# Designing an antibody Fv against a VOC domain-containing protein

Target sequence: MNLKLEAIIIPVADVDRAKKFYADTLGFRVDADLSRGGNSRIVQVTPPGSECSIQFGVGITPATPGTYQGTYLITTDIEATRADLVKRGVEVSEPYHFGPQGQTPGIDPQHTSYNSFLTFSDPDGNGWLIQEVKQRAPGR

Starting antibody, numbered sequentially along each chain: VH: EVQLVQSGAEVKKPGSSVKVSCKASGYTFTSYRLHWVRQAPGQGLEWIGEIYTGEDDANYNQKFKDRATLTVDKSTSTAYMELSSLRSEDTAVYYCARLVYYGYVKHWKIIWGQGTLVTVSS VL: DIQMTQSPSSVSASVGDRVTITCKASQGISKRLAWYQQKPGKSPKLLIYAAGNLASGVPSRFSDSGSGTDFTLTISSLQPEDFATYFCQQTYDKPRTFGGGTKVEIK

Every structure and binding outcome here is computed, and none has been measured.

## The light chain near target R17

Q: Light-chain Y92, in CDR-L3, hydrogen-bonds to and rests against target R17. If I introduce Y92M, does binding go down?

A: No, it is predicted to go up, and this design becomes the parent sequence, the base for further mutations. Methionine loses the hydrogen bond but lies against both target R17 and P123. Light-chain R32 also meets P123, while heavy-chain Y101 loses a hydrogen bond to target E91. A flexible, nonpolar side chain may fit this patch better.

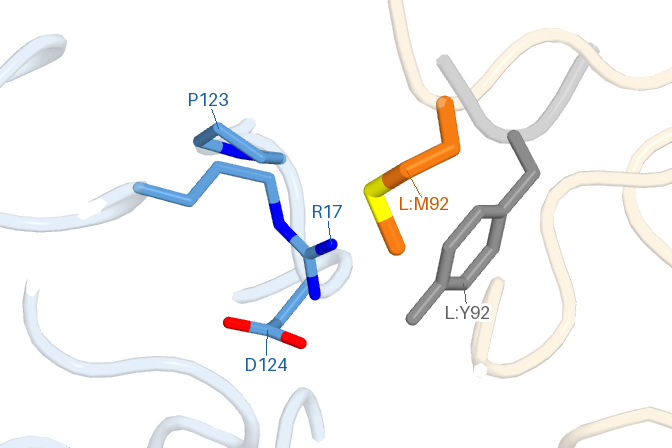
Light-chain Y92M near target R17, P123 and D124, with the old side chain gray, the new one orange and target residues blue. These views use one predicted model apiece and draw its polar contacts as dashes; a bond that most other predictions lack is treated as absent in the text.

## The heavy-chain loops and their surroundings

Q: Heavy-chain D57, in CDR-H2, grazes target K87, and the backbone of G103, in CDR-H3, hydrogen-bonds to target T119. Is D57G/G103S worth making?

A: Probably not; binding is predicted to fall sharply. No reliable pose emerges. Serine might disturb a loop shape that needs glycine, but either mutation could be responsible.

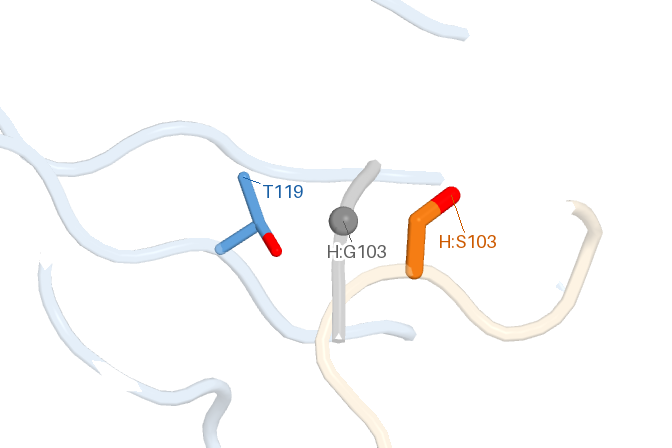
Heavy-chain G103S near target T119, overlaid on the parent pose.

Q: Heavy-chain G103 bonds to target T119, and light-chain M92 contacts target R17 and P123. Following G103P/M92Y, how does the design compare with the parent sequence?

A: It is predicted to bind far worse, with no dependable placement on the target. Proline may distort the loop, and the returning tyrosine probably adds to the loss.

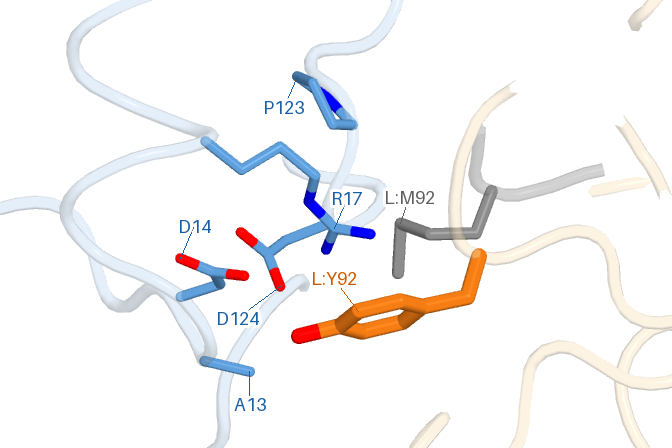
Light-chain M92Y near target R17, P123 and D124.

Q: Heavy-chain Y32, in CDR-H1, lies against target E94 and hydrogen-bonds to it. Would you call Y32N a gain or a loss?

A: A large loss, by prediction. Asparagine bonds to target R82 instead. Heavy-chain R98 gains a salt bridge to E94, while heavy-chain Y101 shifts its packing from target E91 and V92 to S93. The aromatic ring may hold this region in register.

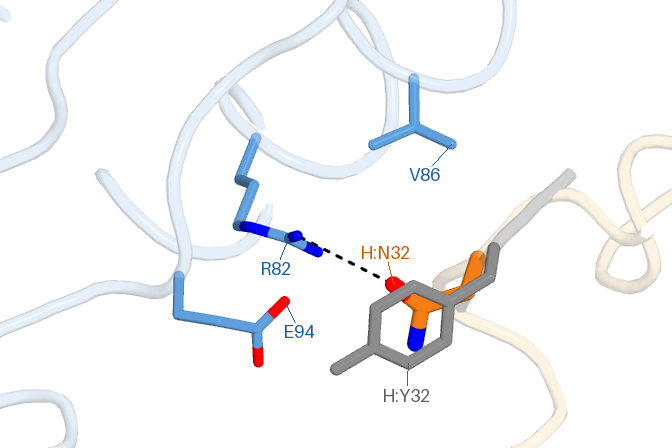
Heavy-chain Y32N near target R82, V86 and E94.

Q: Heavy-chain S31 bonds through its backbone to target R82, and heavy-chain D57 brushes target K87. Y101, in CDR-H3, covers target E91 and V92 and pairs backbones with E94. Does S31G/D57A/Y101W raise, lower or preserve binding?

A: It lowers predicted binding greatly, leaving the pose uncertain. Tryptophan may be too bulky here, though its effect is not isolated.

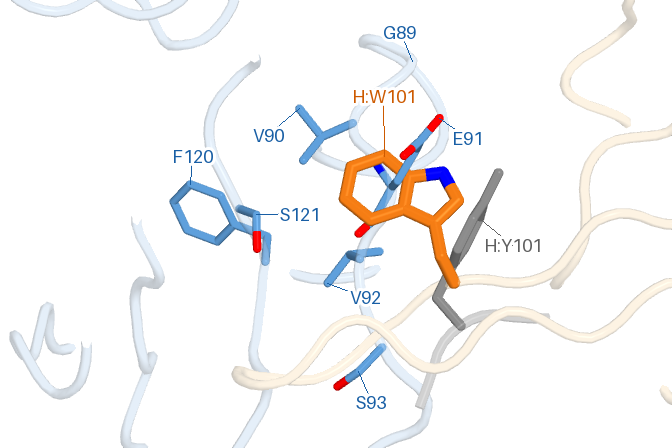
Heavy-chain Y101W near target E91, V92 and S93, overlaid on the parent pose.

Q: Heavy-chain Y102, in CDR-H3, leans on target E94. If I introduce Y102L, does binding go down?

A: Yes, predicted binding drops steeply, and no convincing complex forms. Leucine probably cannot replace the broad, flat surface that tyrosine offers E94.

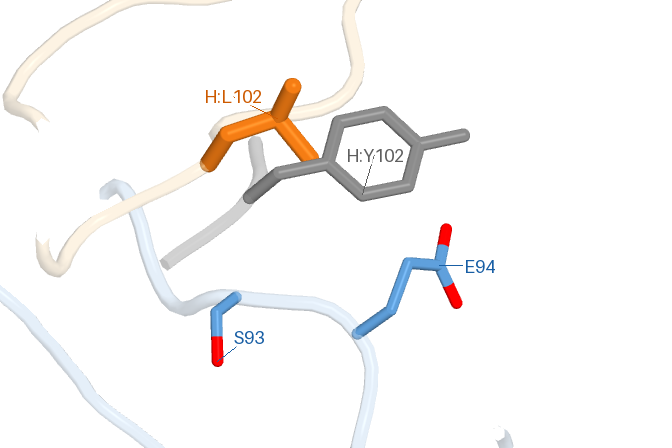
Heavy-chain Y102L near target S93 and E94.

Q: Heavy-chain G103 bonds to target T119, heavy-chain W108 has no lasting target contact, and light-chain S30 skims target D124. Is G103P/W108P/S30A worth a try?

A: Probably not; much weaker binding is expected, and the pose is unresolved. Two prolines could reshape CDR-H3. Every design replacing G103 fares badly, but none changes it alone.

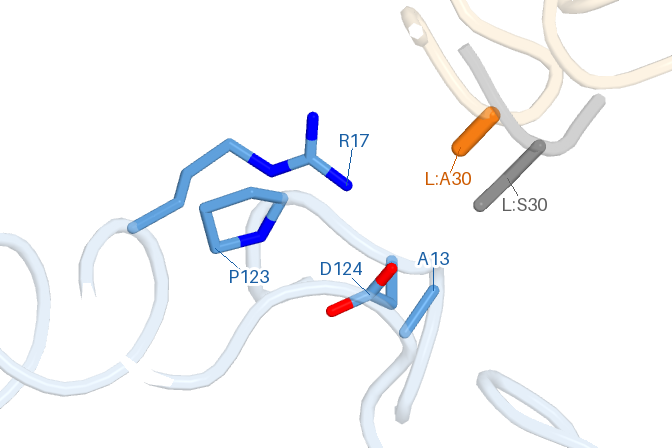
Light-chain S30A near target R17, P123 and D124.

## The light-chain loops and the interface rim

Q: In CDR-L1, light-chain Q27 makes no consistent target contact, and G28 only just reaches target R17. Following Q27W/G28E, how does binding compare with the parent sequence?

A: It is predicted to be better, and both mutations join the parent sequence. E28 forms a salt bridge and a backbone hydrogen bond with target R17, while W27 brushes target D14. The charge pairing plausibly outweighs repulsion from nearby target D124, although neither mutation is tested alone.

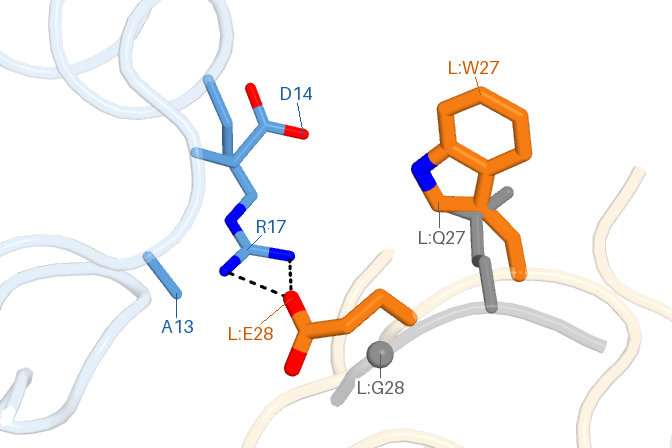
Light-chain Q27W/G28E near target A13, D14 and R17.

Q: Heavy-chain S31 and K106 hydrogen-bond to target R82 and Q69, respectively. Light-chain R32 forms a salt bridge with target E91, bonds to the D122 and P123 backbones and rests on P123. Is S31W/K106T/R32K a gain or a loss?

A: Seemingly a loss, as modelled. W31 keeps the backbone bond and adds contact with target E79 and P95, and heavy-chain Y104 reaches target S121, G127 and W128. However, T106 releases Q69, and K32 retains only the P123 packing. The lost polar contacts may outweigh the additions.

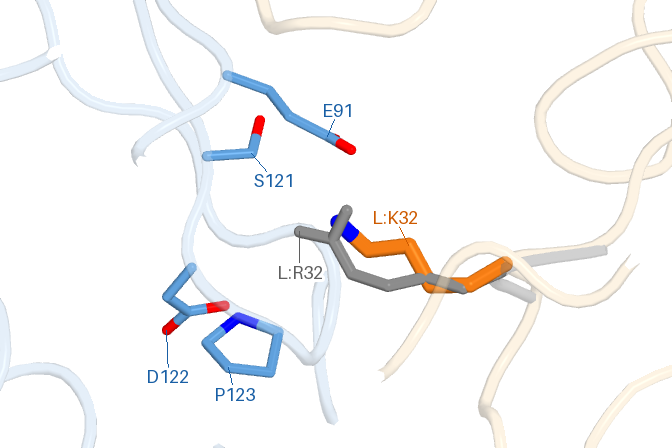
Light-chain R32K near target E91, D122 and P123.

Q: Consider light-chain K94F, in CDR-L3, where lysine lightly touches target G89. Does it raise, lower or preserve binding?

A: It lowers computed binding. Phenylalanine finds no steady partner, though heavy-chain Y104 gains contact with target L129. The contacts do not readily explain this loss.

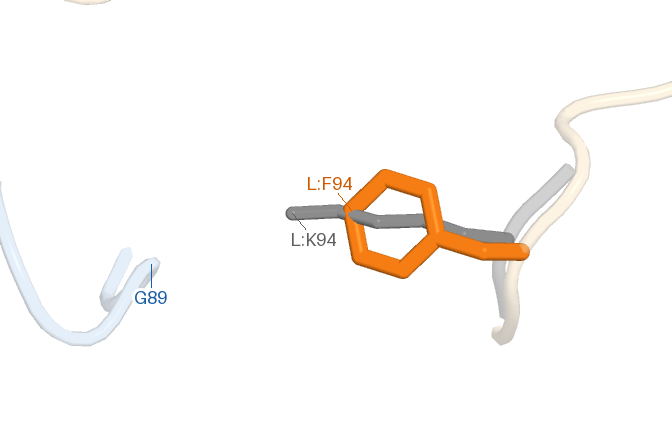
Light-chain K94F near target G89.

Q: Light-chain M92 sits against target R17 and P123. If I introduce M92Y with light-chain E28 now present, does binding go down?

A: Yes, it is predicted to drop sharply. Tyrosine regains its hydrogen bond to R17 but gives up P123, and E28 loses both its links to R17. Tyrosine may compete with the glutamate for this arginine, whereas methionine accommodates the pair.

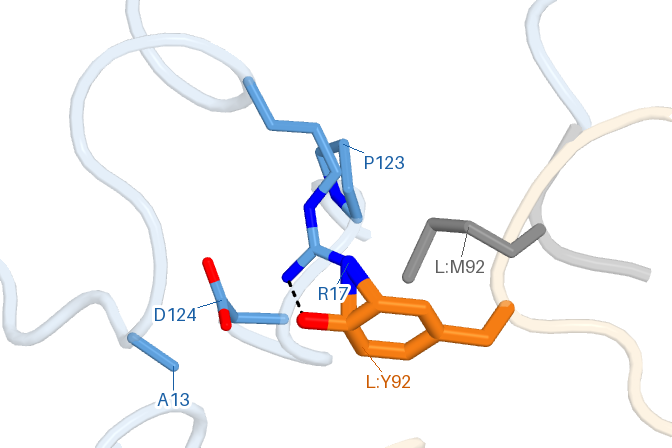
Light-chain M92Y near target A13, R17, P123 and D124.

## CDR-H3 and its neighbors

Q: Heavy-chain V100, in CDR-H3, nestles against target E94. Is V100K worth making?

A: Probably not; predicted binding falls a long way, with no trustworthy pose. Lysine could in principle pair with glutamate, but this spot may need a compact, nonpolar side chain.

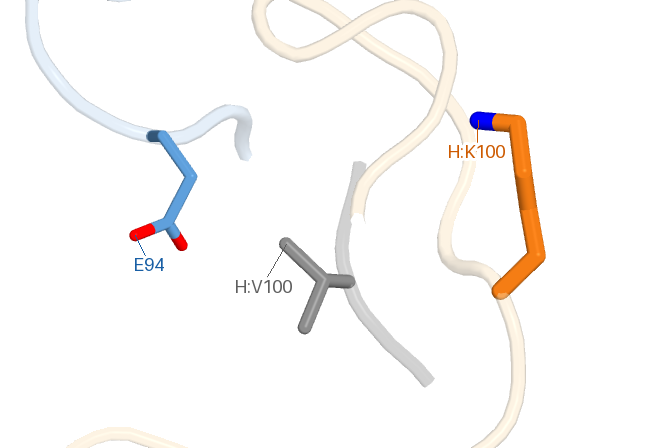
Heavy-chain V100K near target E94, overlaid on the parent pose.

Q: Heavy-chain Y104 contacts target Q103, heavy-chain W108 has no stable target partner, and light-chain R96 forms a salt bridge with target E91. Following Y104H/W108V/R96W, how does the design compare with the parent sequence?

A: It is predicted to bind better, and all three mutations carry forward. H104 settles against target T119, G127, W128 and L129, hydrogen-bonds to the F120 backbone and bonds through its own backbone to S121. V108 stays unengaged. W96 loses the salt bridge and merely grazes E91, which heavy-chain V105 now contacts. The smaller polar ring may suit these target strands, but no mutation can take sole credit.

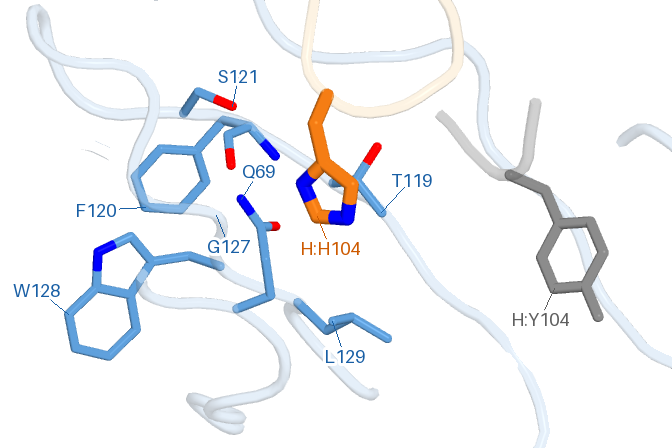
Heavy-chain Y104H near target T119, F120, S121 and W128, with the earlier antibody overlaid on the new pose.

Q: Heavy-chain R33, in CDR-H1, hydrogen-bonds to the backbones of target V86 and K87. Heavy-chain Y101 rests on target E91, again hydrogen-bonds to it, and pairs backbones with E94. Is R33N/Y101L a gain or a loss?

A: Seemingly a large loss in predicted binding, with no settled pose. Asparagine may fall short of the target helix, and leucine lacks tyrosine's ring and hydroxyl. Either could matter.

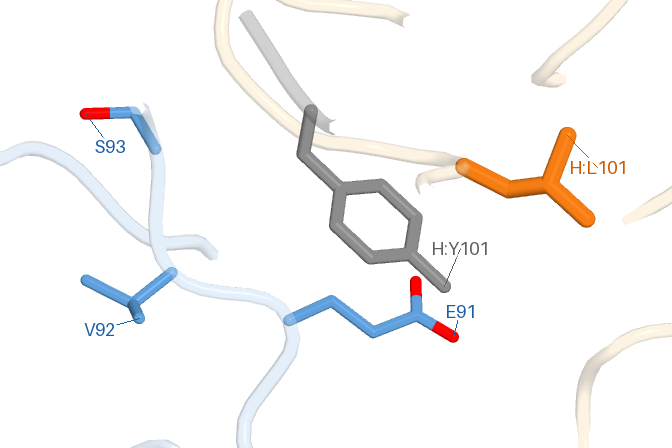
Heavy-chain Y101L near target E91, V92 and S93, overlaid on the parent pose.

Q: Consider heavy-chain Y101I/I110V, where Y101 engages target E91 and E94 and I110 has no regular target contact. Does it raise, lower or preserve binding?

A: It greatly lowers predicted binding. I101 scarcely reaches E91, and V110 remains unengaged. Heavy-chain V100 and Y102 lose target E94, and heavy-chain S31 loses target R82, although heavy-chain H104 and light-chain R32 add contacts with target S121. Removing tyrosine is the likelier cause, since it may position its neighbors.

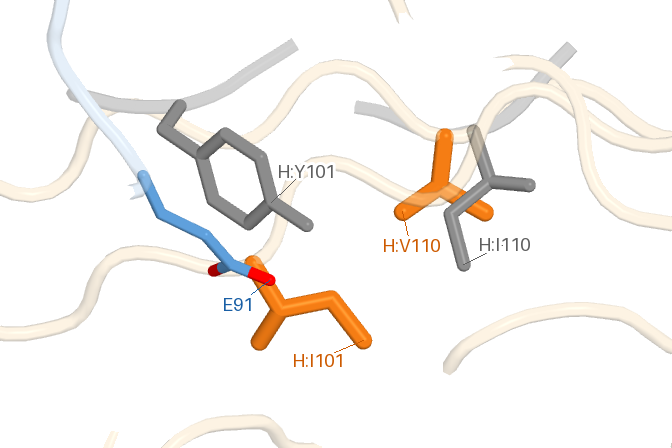
Heavy-chain Y101I/I110V with target E91, the earlier antibody overlaid on the new pose.

## The interface as a whole

The best design combines heavy-chain Y104H/W108V with light-chain Q27W/G28E/Y92M/R96W. It is predicted to bind far better than the starting antibody, with moderate confidence in the modelled interface.

Final sequence: VH: EVQLVQSGAEVKKPGSSVKVSCKASGYTFTSYRLHWVRQAPGQGLEWIGEIYTGEDDANYNQKFKDRATLTVDKSTSTAYMELSSLRSEDTAVYYCARLVYYGHVKHVKIIWGQGTLVTVSS VL: DIQMTQSPSSVSASVGDRVTITCKASWEISKRLAWYQQKPGKSPKLLIYAAGNLASGVPSRFSDSGSGTDFTLTISSLQPEDFATYFCQQTMDKPWTFGGGTKVEIK

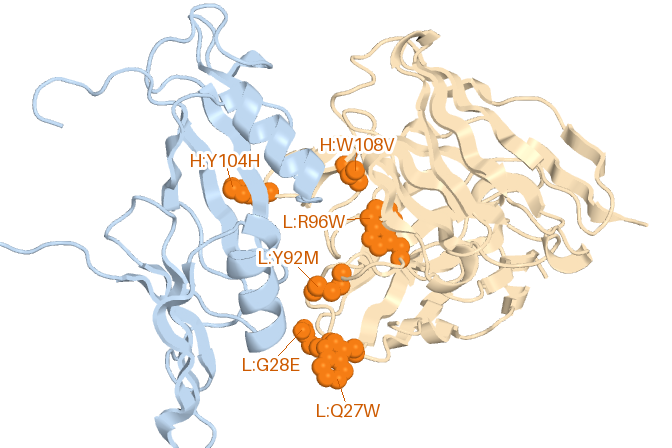
The final complex, with the target pale blue, the antibody pale orange and side chains that differ from the start as orange spheres.

Along the target's E91–E94 loop, the predictions favor tyrosines at heavy-chain 32, 101 and 102, with a compact valine at 100. Around target R17 and P123, they favor flexible methionine at light-chain 92 alongside an acidic residue at 28. Against the target strands, the favored design has a small polar ring at heavy-chain 104, preceded by glycine.

That design also keeps long, basic arginines at heavy-chain 33 and light-chain 32 to reach the target backbone, while heavy-chain Y52 and E55, never varied, meet target K87.

Single mutations argue against heavy-chain Y32N, V100K and Y102L, and against tyrosine at light-chain 92 or phenylalanine at 94. Less certainly, because the mutations come in groups, the predictions disfavor prolines in CDR-H3 and replacing heavy-chain Y101 or either of those arginines.